Engineer: The target is large ribosomal subunit protein bL9 from the Patescibacteria group, possibly one domain of it: MRVILLEDIKGIGGKGEIKEVKDGFAKNLLIPKKQAEPATREAVLRWQIVWANKAKEEQNNLGQIEQAKTKLAGIVFDAGLATTKDGGVVESVNKQAIKSFLEKRGIKVEKEQIHLEHSLKDIGEHQVKLSLGHGVEGVLKINVFLK

The starting minibinder, 77 residues long, is: SSEREEEKEALEEIIYKLMDEAMEAFKEFLKKIEEKKKEVEGDVEALKKLEKERVEKAEAYLASYQSAFKALDALDQ

Computed backbone of the complex, before any changes:
């Protein structure tokens, strides 16, 4: 009988694939364990929609990554650091500051995506890498200055 | 008649075989796409092109199944 696999099954096939299997194997093992369902016309059409939506979702994810990379290339984080009366620097730019700056500009990132080993205190221009997904990296330009 | 029923069953088996061949071809295509995506990791334009190919192939695959079901419906009439 023809079945649709509900999960990846080693030696048989992947989730959502239609396979011809022995009737006893399907009826006594796969279907009762919810590892497969009968490949009815309605089930096949439902799974085709699942396949198409999965493909569309991945394309949308890549589009979001591209937009984030483009936005990053077009902005500069001008970070003013507070000083003491003696001119000592008492602030720094950390991952939370970078995350907050990007969120205000519609770029959602987690701290784990921000490549910053030490917070920034040095005056001048800095470049901070971000992991955007699929091996794609973005770069945020940060201009550190004294208030 | 039994001859008519045998011809219908033979045609149904051909349609299901064509559906299986389409599934296997699509599965092989998806494996090749995943391999190519690893080769172009970090290149958004190349990744977008591969995803466009995947969407187009998925749509063609869906259309082939819709045609197969229409053919099966025609056999029941």
């Amino acid at each position: 009988m023809r079945v649709i696999l509900l999960e990846d099954i080693k030696g048989i096939g992947g989730k959502g694939e239609i396979k011809e299997v022995k009737d006893g194997f399907a009826k006594n093992l796969l279907i009762p364990k919810k590892q497969a369902e009968p490949a009815t016309r309605e089930a096949v059409l439902r799974w085709q929609i699942v396949w198409a939506n999965k493909a569309k979702e991945e394309q949308n994810n890549l589009g979001q990554i591209e937009q984030a990379k483009t936005k990053l290339a077009g902005i500069v984080f001008d970070a003013g650091l507070a000083t003491t009366k003696d001119g000592g620097v008492v602030e720094s730019v950390n991952k939370q500051a970078i995350k907050s700056f990007l969120e205000k500009r519609g770029i959602k990132v987690e701290k784990e995506q921000i490549h910053l080993e030490h917070s920034l205190k040095d005056i001048g221009e800095h470049q901070v890498k971000l992991s955007l997904g699929h091996g794609v990296e973005g770069v945020l330009k940060i201009n550190v200055f004294l208030k | 008649s039994s001859e008519r029923e045998e011809e219908k069953e033979a045609l149904e088996e051909i349609i299901y075989k064509l559906m299986d061949e389409a599934m296997e071809a699509f599965k092989e295509f998806l494996k090749k796409i995943e391999e190519k995506k690893k080769e172009v990791e970090g290149d958004v334009e190349a990744l977008k092109k591969l995803e466009k190919e995947r969407v187009e192939k998925a749509e063609a695959y869906l259309a082939s199944y819709q045609s197969a079901f229409k053919a099966l419906d025609a056999l029941d009439q």

Where do they meet?

Analyst: The binder is two helices joined by a loop. Its first helix faces the target's Arg2, Glu17, Ile18 and Trp51, and its loop meets the target's His134 and Gly135. Its second helix follows the target's helical surface from Glu66 to Arg41. All structures and binding outcomes here are computed, not measured.

Engineer: What happens with Gly42→Ala and Asp73→Leu in the binder?

Analyst: The pair is predicted to impair binding. Gly42 makes a backbone hydrogen bond with the target's His134, and Asp73 a salt bridge with its Arg41. The variant has no reliable placement, and either replacement could be responsible.

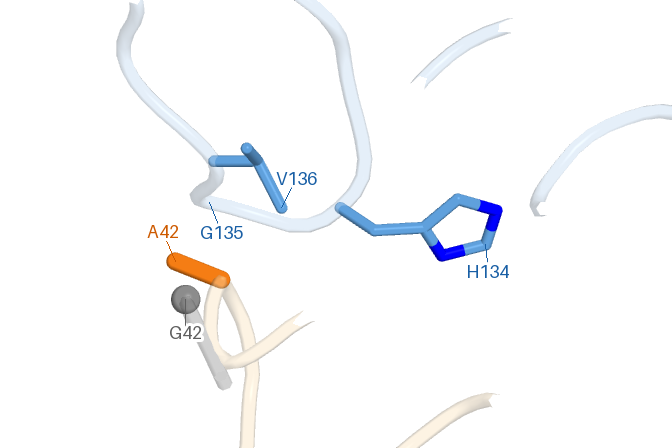
Gly42→Ala, overlaid on the earlier pose near His134, Gly135 and Val136, with the old side chain gray, the new one orange and target residues blue. Here and below, any dashes link polar atoms that lie close in one sampled model; the text goes by what most predictions agree on, which may be fewer bonds.

Engineer: And Val44→Leu with Leu72→Ile?

Analyst: The modelled interaction gets stronger, making this the current lead. Leu44 keeps valine's contacts with the target's Glu66 and Val136, perhaps filling the space better. Ile72 only grazes the target's Arg41. Elsewhere, binder Val55 gains the target's Lys56 and Gln59, and binder Glu59 pairs with that lysine. Neither replacement can take sole credit.

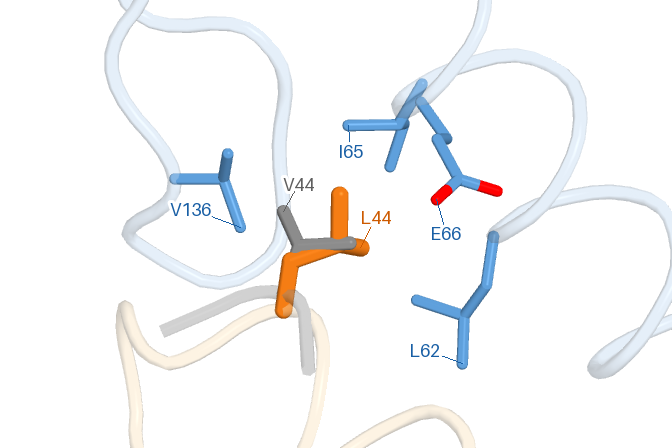
Val44→Leu beside the target's Leu62, Ile65, Glu66 and Val136.

Engineer: What about Tyr65→Arg?

Analyst: It is predicted to impair binding. Tyrosine rests against the target's Val44, while arginine also reaches its Leu45 and Gln48. Despite the added contacts, a charged group probably suits this largely nonpolar patch less than a ring does.

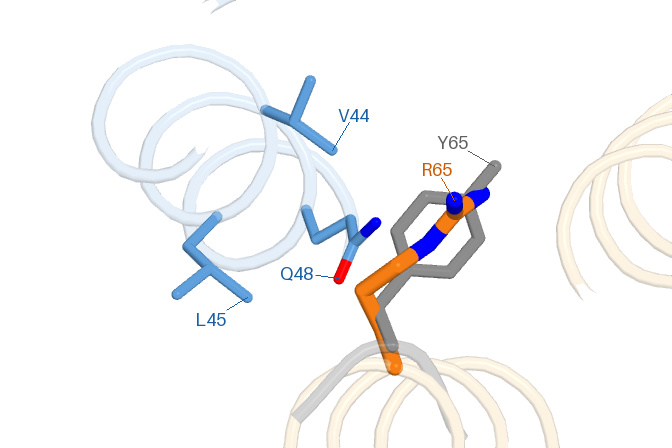
Tyr65→Arg against the target's Val44, Leu45 and Gln48.

Engineer: Leu44→Asn together with Phe69→Leu?

Analyst: The modelled interaction gets much weaker. Leu44 lies against the target's Glu66 and Val136, and Phe69 against its Arg41 and Leu45, but the variant finds no dependable pose. A polar amide may fit poorly beside Val136, though the two effects cannot be separated.

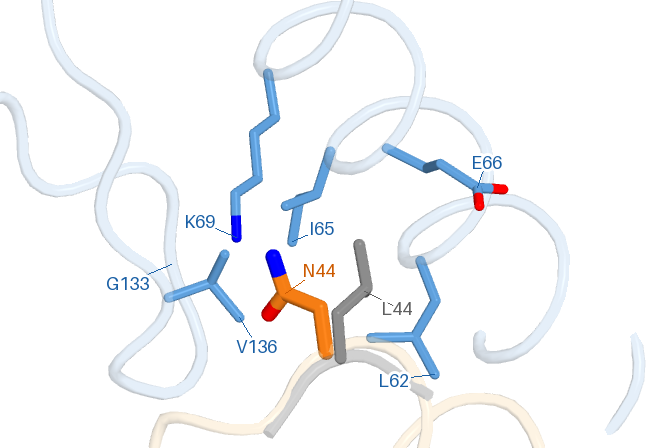
Leu44→Asn, overlaid on the earlier pose near the target's Leu62, Ile65, Glu66 and Val136.

Engineer: How does Asp73→Glu fare?

Analyst: Predicted binding weakens. Both acids form a salt bridge with the target's Arg41, so the contacts don't explain the loss.

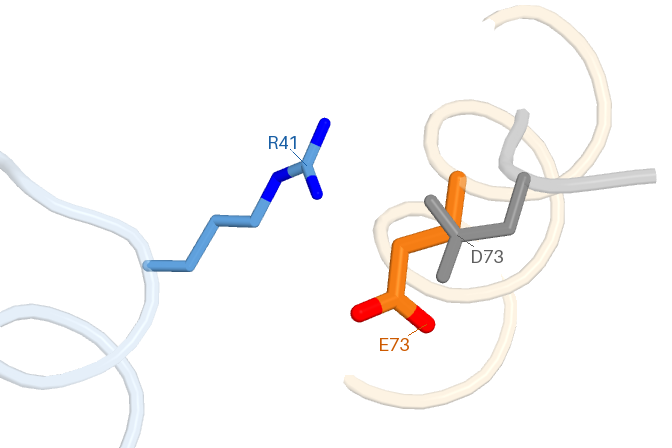
Asp73→Glu next to the target's Arg41.

Engineer: And Glu41→Gln, in the loop?

Analyst: The modelled interaction is about the same, so the current lead stays. Glutamate leans on the target's His134 and Gly135. Glutamine keeps His134 and hydrogen bonds to the Gly135 backbone, suggesting that the negative charge is dispensable.

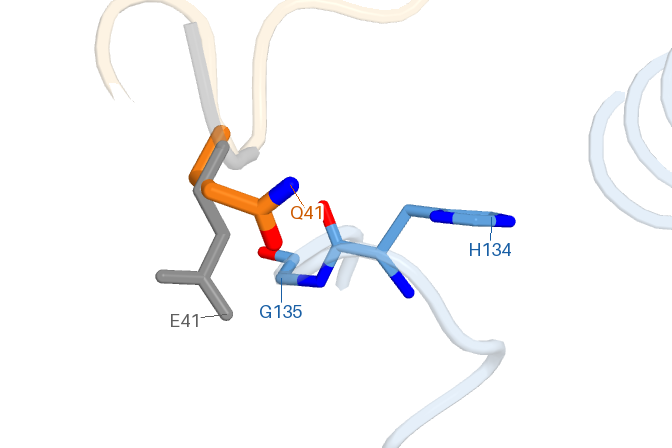
Glu41→Gln beside the target's His134 and Gly135.

Engineer: What does Leu47→Phe do?

Analyst: It is predicted to impair binding. Phenylalanine keeps leucine's contact with the target's Leu62 and adds His134, but binder Lys48 loses touch with Leu62. The bulkier ring may disturb the fit of its neighbours.

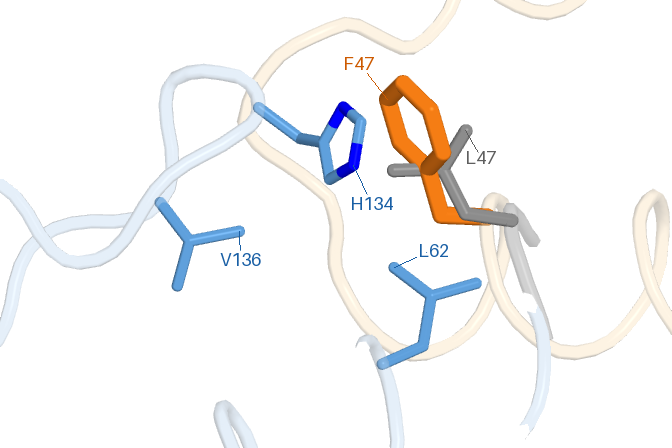
Leu47→Phe among the target's Leu62, His134 and Val136.

Engineer: Asp20→Glu?

Analyst: Predicted binding hardly moves. Aspartate's salt bridge with the target's Arg2 goes, and the longer acid sits against the target's Ile18, near its like-charged Glu20. Binder Glu13 takes over the pairing with Arg2, which may compensate.

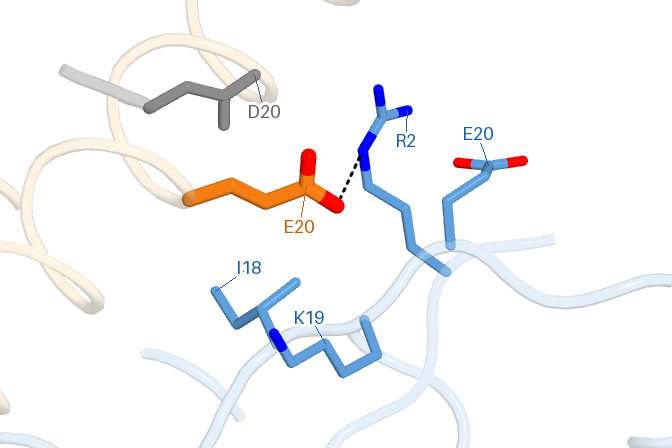
Asp20→Glu near the target's Arg2, Ile18, Lys19 and Glu20.

Engineer: What comes of Val55→Asn?

Analyst: The modelled interaction gets far weaker. Valine nestles against the target's Ala55, Lys56 and Gln59. Asparagine keeps Gln59 and hydrogen bonds to the Lys56 backbone, but loses Ala55. A polar group seems a poor substitute for snug nonpolar contact here.

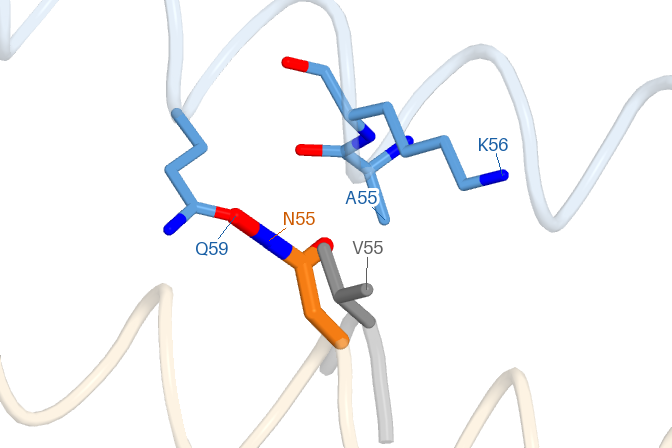
Val55→Asn facing the target's Ala55, Lys56 and Gln59.

Engineer: And Glu41→Lys with Glu59→Asp?

Analyst: Together they are predicted to impair binding. Lys41 keeps the target's Gly135 but loses His134. Asp59, apparently too short, drops the salt bridge that glutamate makes with the target's Lys56. Either loss could matter.

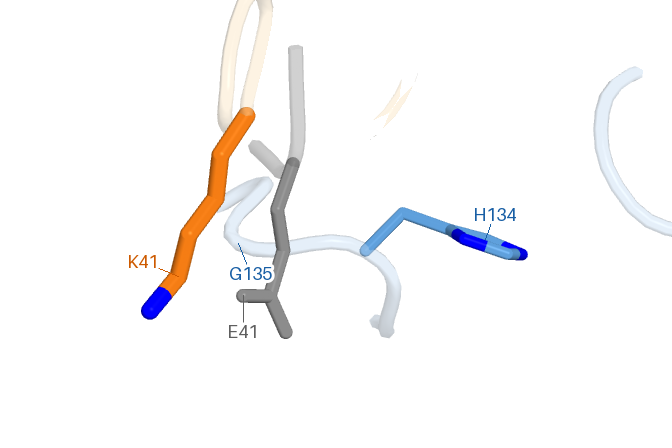
Glu41→Lys near the target's His134 and Gly135.

Engineer: What about Phe69→Met?

Analyst: The modelled interaction holds roughly steady. The ring covers the target's Arg41 and Leu45, whereas methionine just brushes Arg41. Binder Tyr65 picks up Leu45 and a hydrogen bond to the Arg41 backbone, possibly making up the difference.

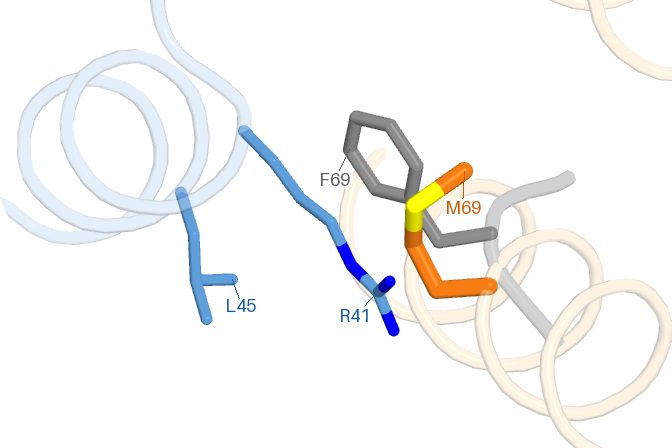
Phe69→Met beside the target's Arg41 and Leu45.

Engineer: Lys48→Tyr combined with Val55→Asn?

Analyst: This design is predicted to impair binding severely. Tyr48 still touches the target's Leu62, but trades lysine's salt bridge with Glu66 for hydrogen bonds to that residue and to the backbone of Leu62 and Gly63. Asn55 retains only the target's Ala55. Since Val55→Asn alone causes a large predicted loss, tyrosine's own effect is unclear.

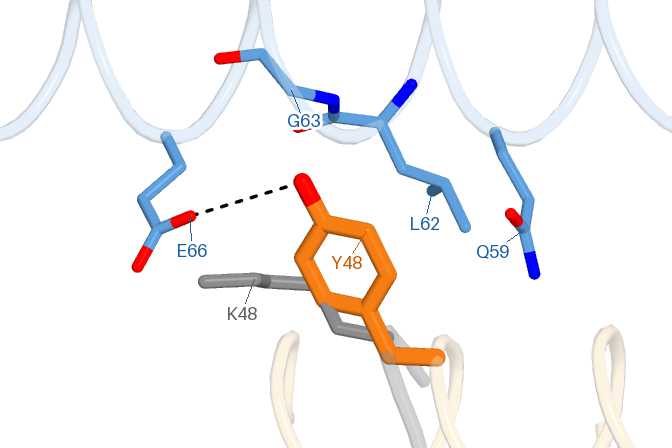
Lys48→Tyr near the target's Gln59, Leu62, Gly63 and Glu66.

Engineer: How about Arg54→Lys with Ile72→Leu?

Analyst: There is little change in predicted binding. Lysine keeps arginine's charge and its contact with the target's Ala55, while Leu72 settles more firmly against the target's Arg41. Restoring leucine at no evident cost hints that Leu44 drives the earlier gain, though no design isolates it.

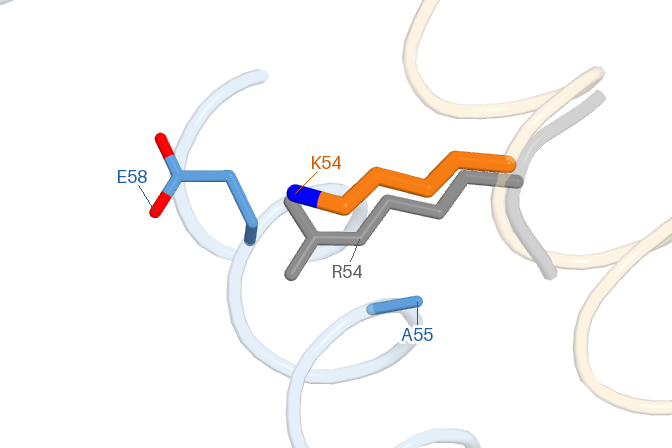
Arg54→Lys next to the target's Ala55 and Glu58.

Engineer: And Gly42→Trp?

Analyst: The modelled interaction weakens sharply. Glycine's backbone bonds to the target's His134, but with tryptophan the binder cannot be placed reliably. The alanine-containing design also loses its pose, so this turn may need glycine's small size or backbone freedom.

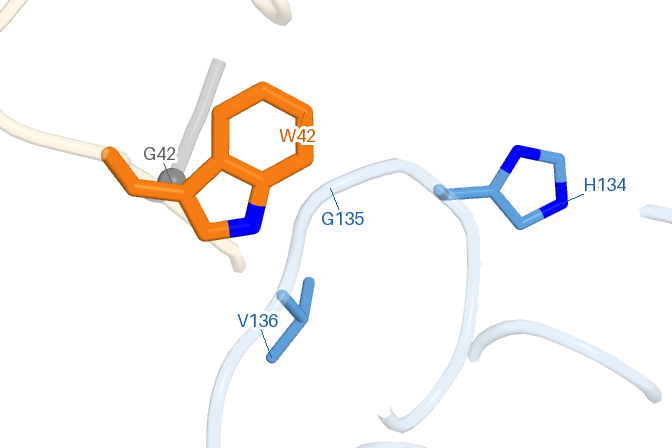
Gly42→Trp, with the target's His134, Gly135 and Val136.

Engineer: What happens with Phe69→Ile?

Analyst: Predicted binding stays about level. Isoleucine keeps the target's Arg41 and gives up its Leu45, which binder Tyr65 again takes on. An aromatic ring at position 69 looks optional.

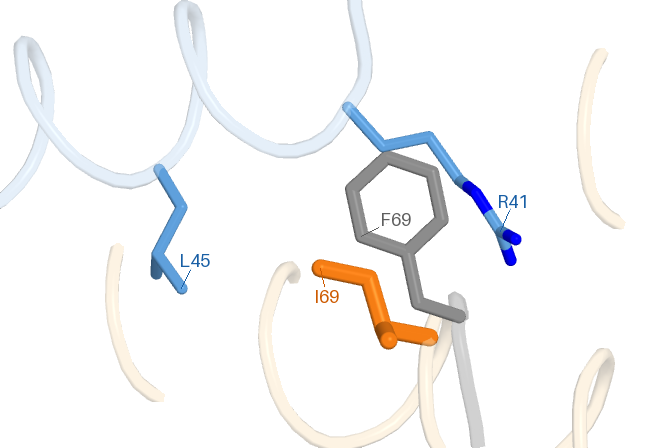
Phe69→Ile beside the target's Arg41 and Leu45.

Engineer: Lys27→Met, on the first helix?

Analyst: It is predicted to improve binding and joins Leu44 and Ile72 in the current lead. Lysine forms a salt bridge with the target's Glu17 but sits near its positive Lys19. Methionine still touches Glu17 and also reaches the target's Trp51. Nonpolar contact with that ring, plus relief from charge repulsion, plausibly outweighs the lost bridge.

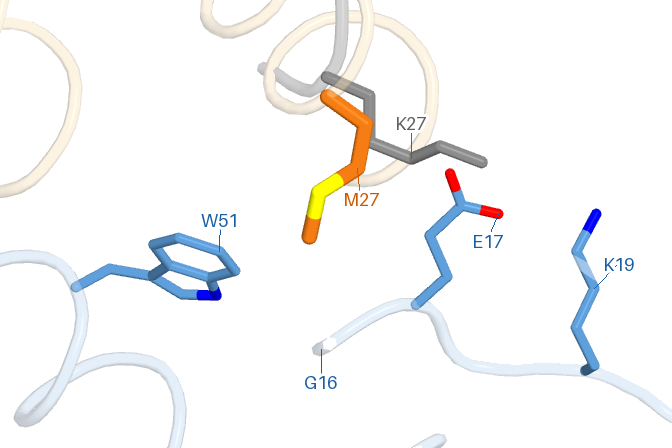
Lys27→Met among the target's Gly16, Glu17, Lys19 and Trp51.

Engineer: What does Gln66→Arg do?

Analyst: The modelled interaction is essentially unchanged. Glutamine skims the target's Leu45, and arginine skims both Leu45 and Ile49. Such glancing contacts probably contribute little.

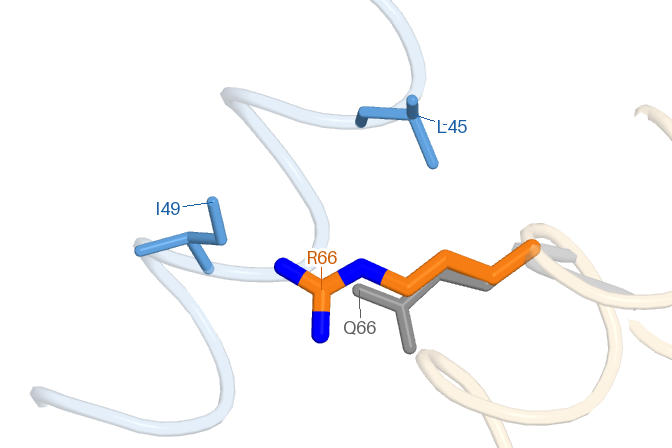
Gln66→Arg near the target's Leu45 and Ile49.

Engineer: And Tyr61→Gln?

Analyst: The modelled interaction gets stronger, and the replacement enters the current lead. Tyrosine simply lies against the target's Gln48, whereas glutamine hydrogen bonds to it. Binder Glu59 also gains closer contact with the target's Lys56. An amide, able to both donate and accept hydrogen bonds, seems the better partner for Gln48.

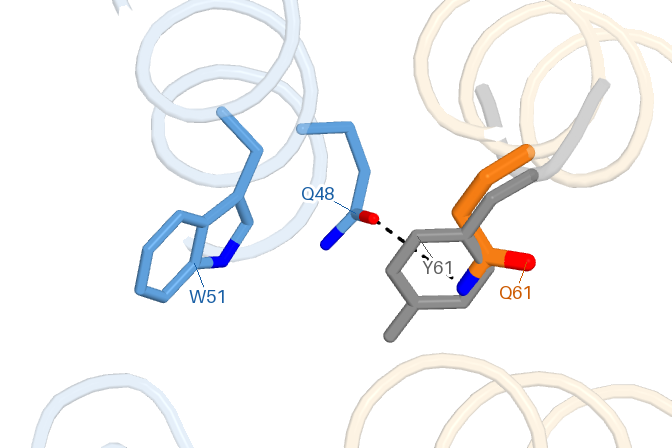
Tyr61→Gln beside the target's Gln48 and Trp51.

Engineer: What about Asp76→Glu?

Analyst: Predicted binding is much the same, and the replacement is not kept. Neither acid, near the binder's end, makes lasting contact with the target.

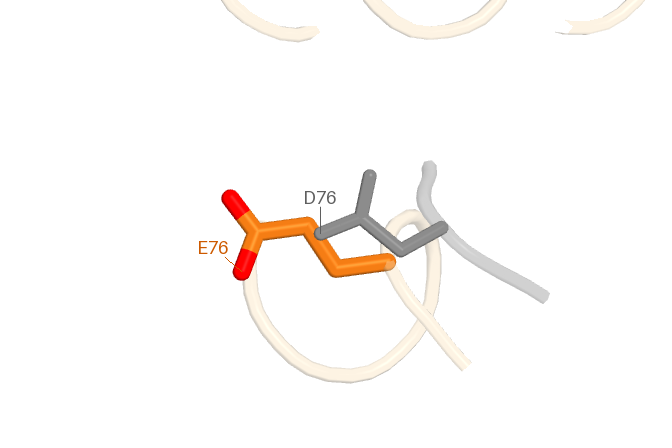
Asp76→Glu, with no target residue close enough to draw.

Engineer: Which design comes out best overall?

Analyst: The one carrying Lys27→Met, Val44→Leu, Tyr61→Gln and Leu72→Ile. Its predicted binding is far stronger than the starting design's, and its interface is modelled with confidence. Its sequence is: SSEREEEKEALEEIIYKLMDEAMEAFMEFLKKIEEKKKEVEGDLEALKKLEKERVEKAEAQLASYQSAFKAIDALDQ

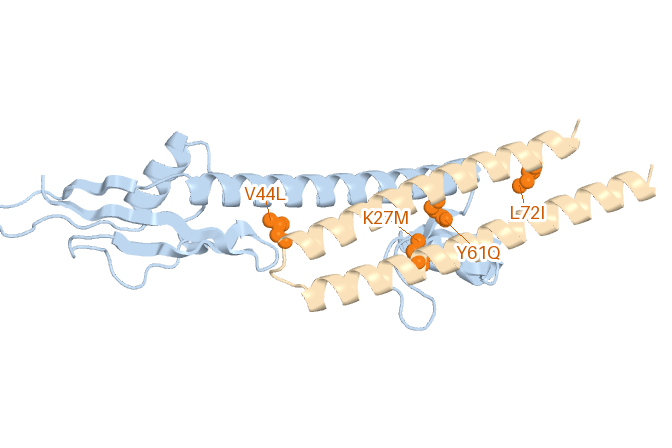
The final complex, with the target pale blue, the binder pale orange and side chains that differ from the start as orange spheres.

Engineer: So what does this target want from a binder?

Analyst: The predictions favor well-fitted nonpolar side chains along the interface: Met27 joining Phe26 and Leu30 at the target's Trp51, Leu44 at its Val136, Leu47 at its Leu62, and Val55 against its Ala55, Lys56 and Gln59. They also favor Tyr65 over the target's Val44, and Gly42 in the loop, bonded to the backbone of His134.

Among polar contacts, they favor binder Gln61 at the target's Gln48 and Asp73 at its Arg41. Binder Lys48 and Glu59 keep salt bridges with the target's Glu66 and Lys56, though neither is replaced alone. Binder positions 20, 54, 66, 69, 72 and 76 appear more forgiving, as does glutamine at 41.

The clearest things to avoid, by these predictions, are tryptophan at 42 and asparagine at 55, followed by phenylalanine at 47, arginine at 65 and glutamate at 73. Asparagine at 44 is suspect too, but appears only in a pair. Extra contacts or hydrogen bonds are not enough in these models unless the side chain's size and polarity suit the patch it faces.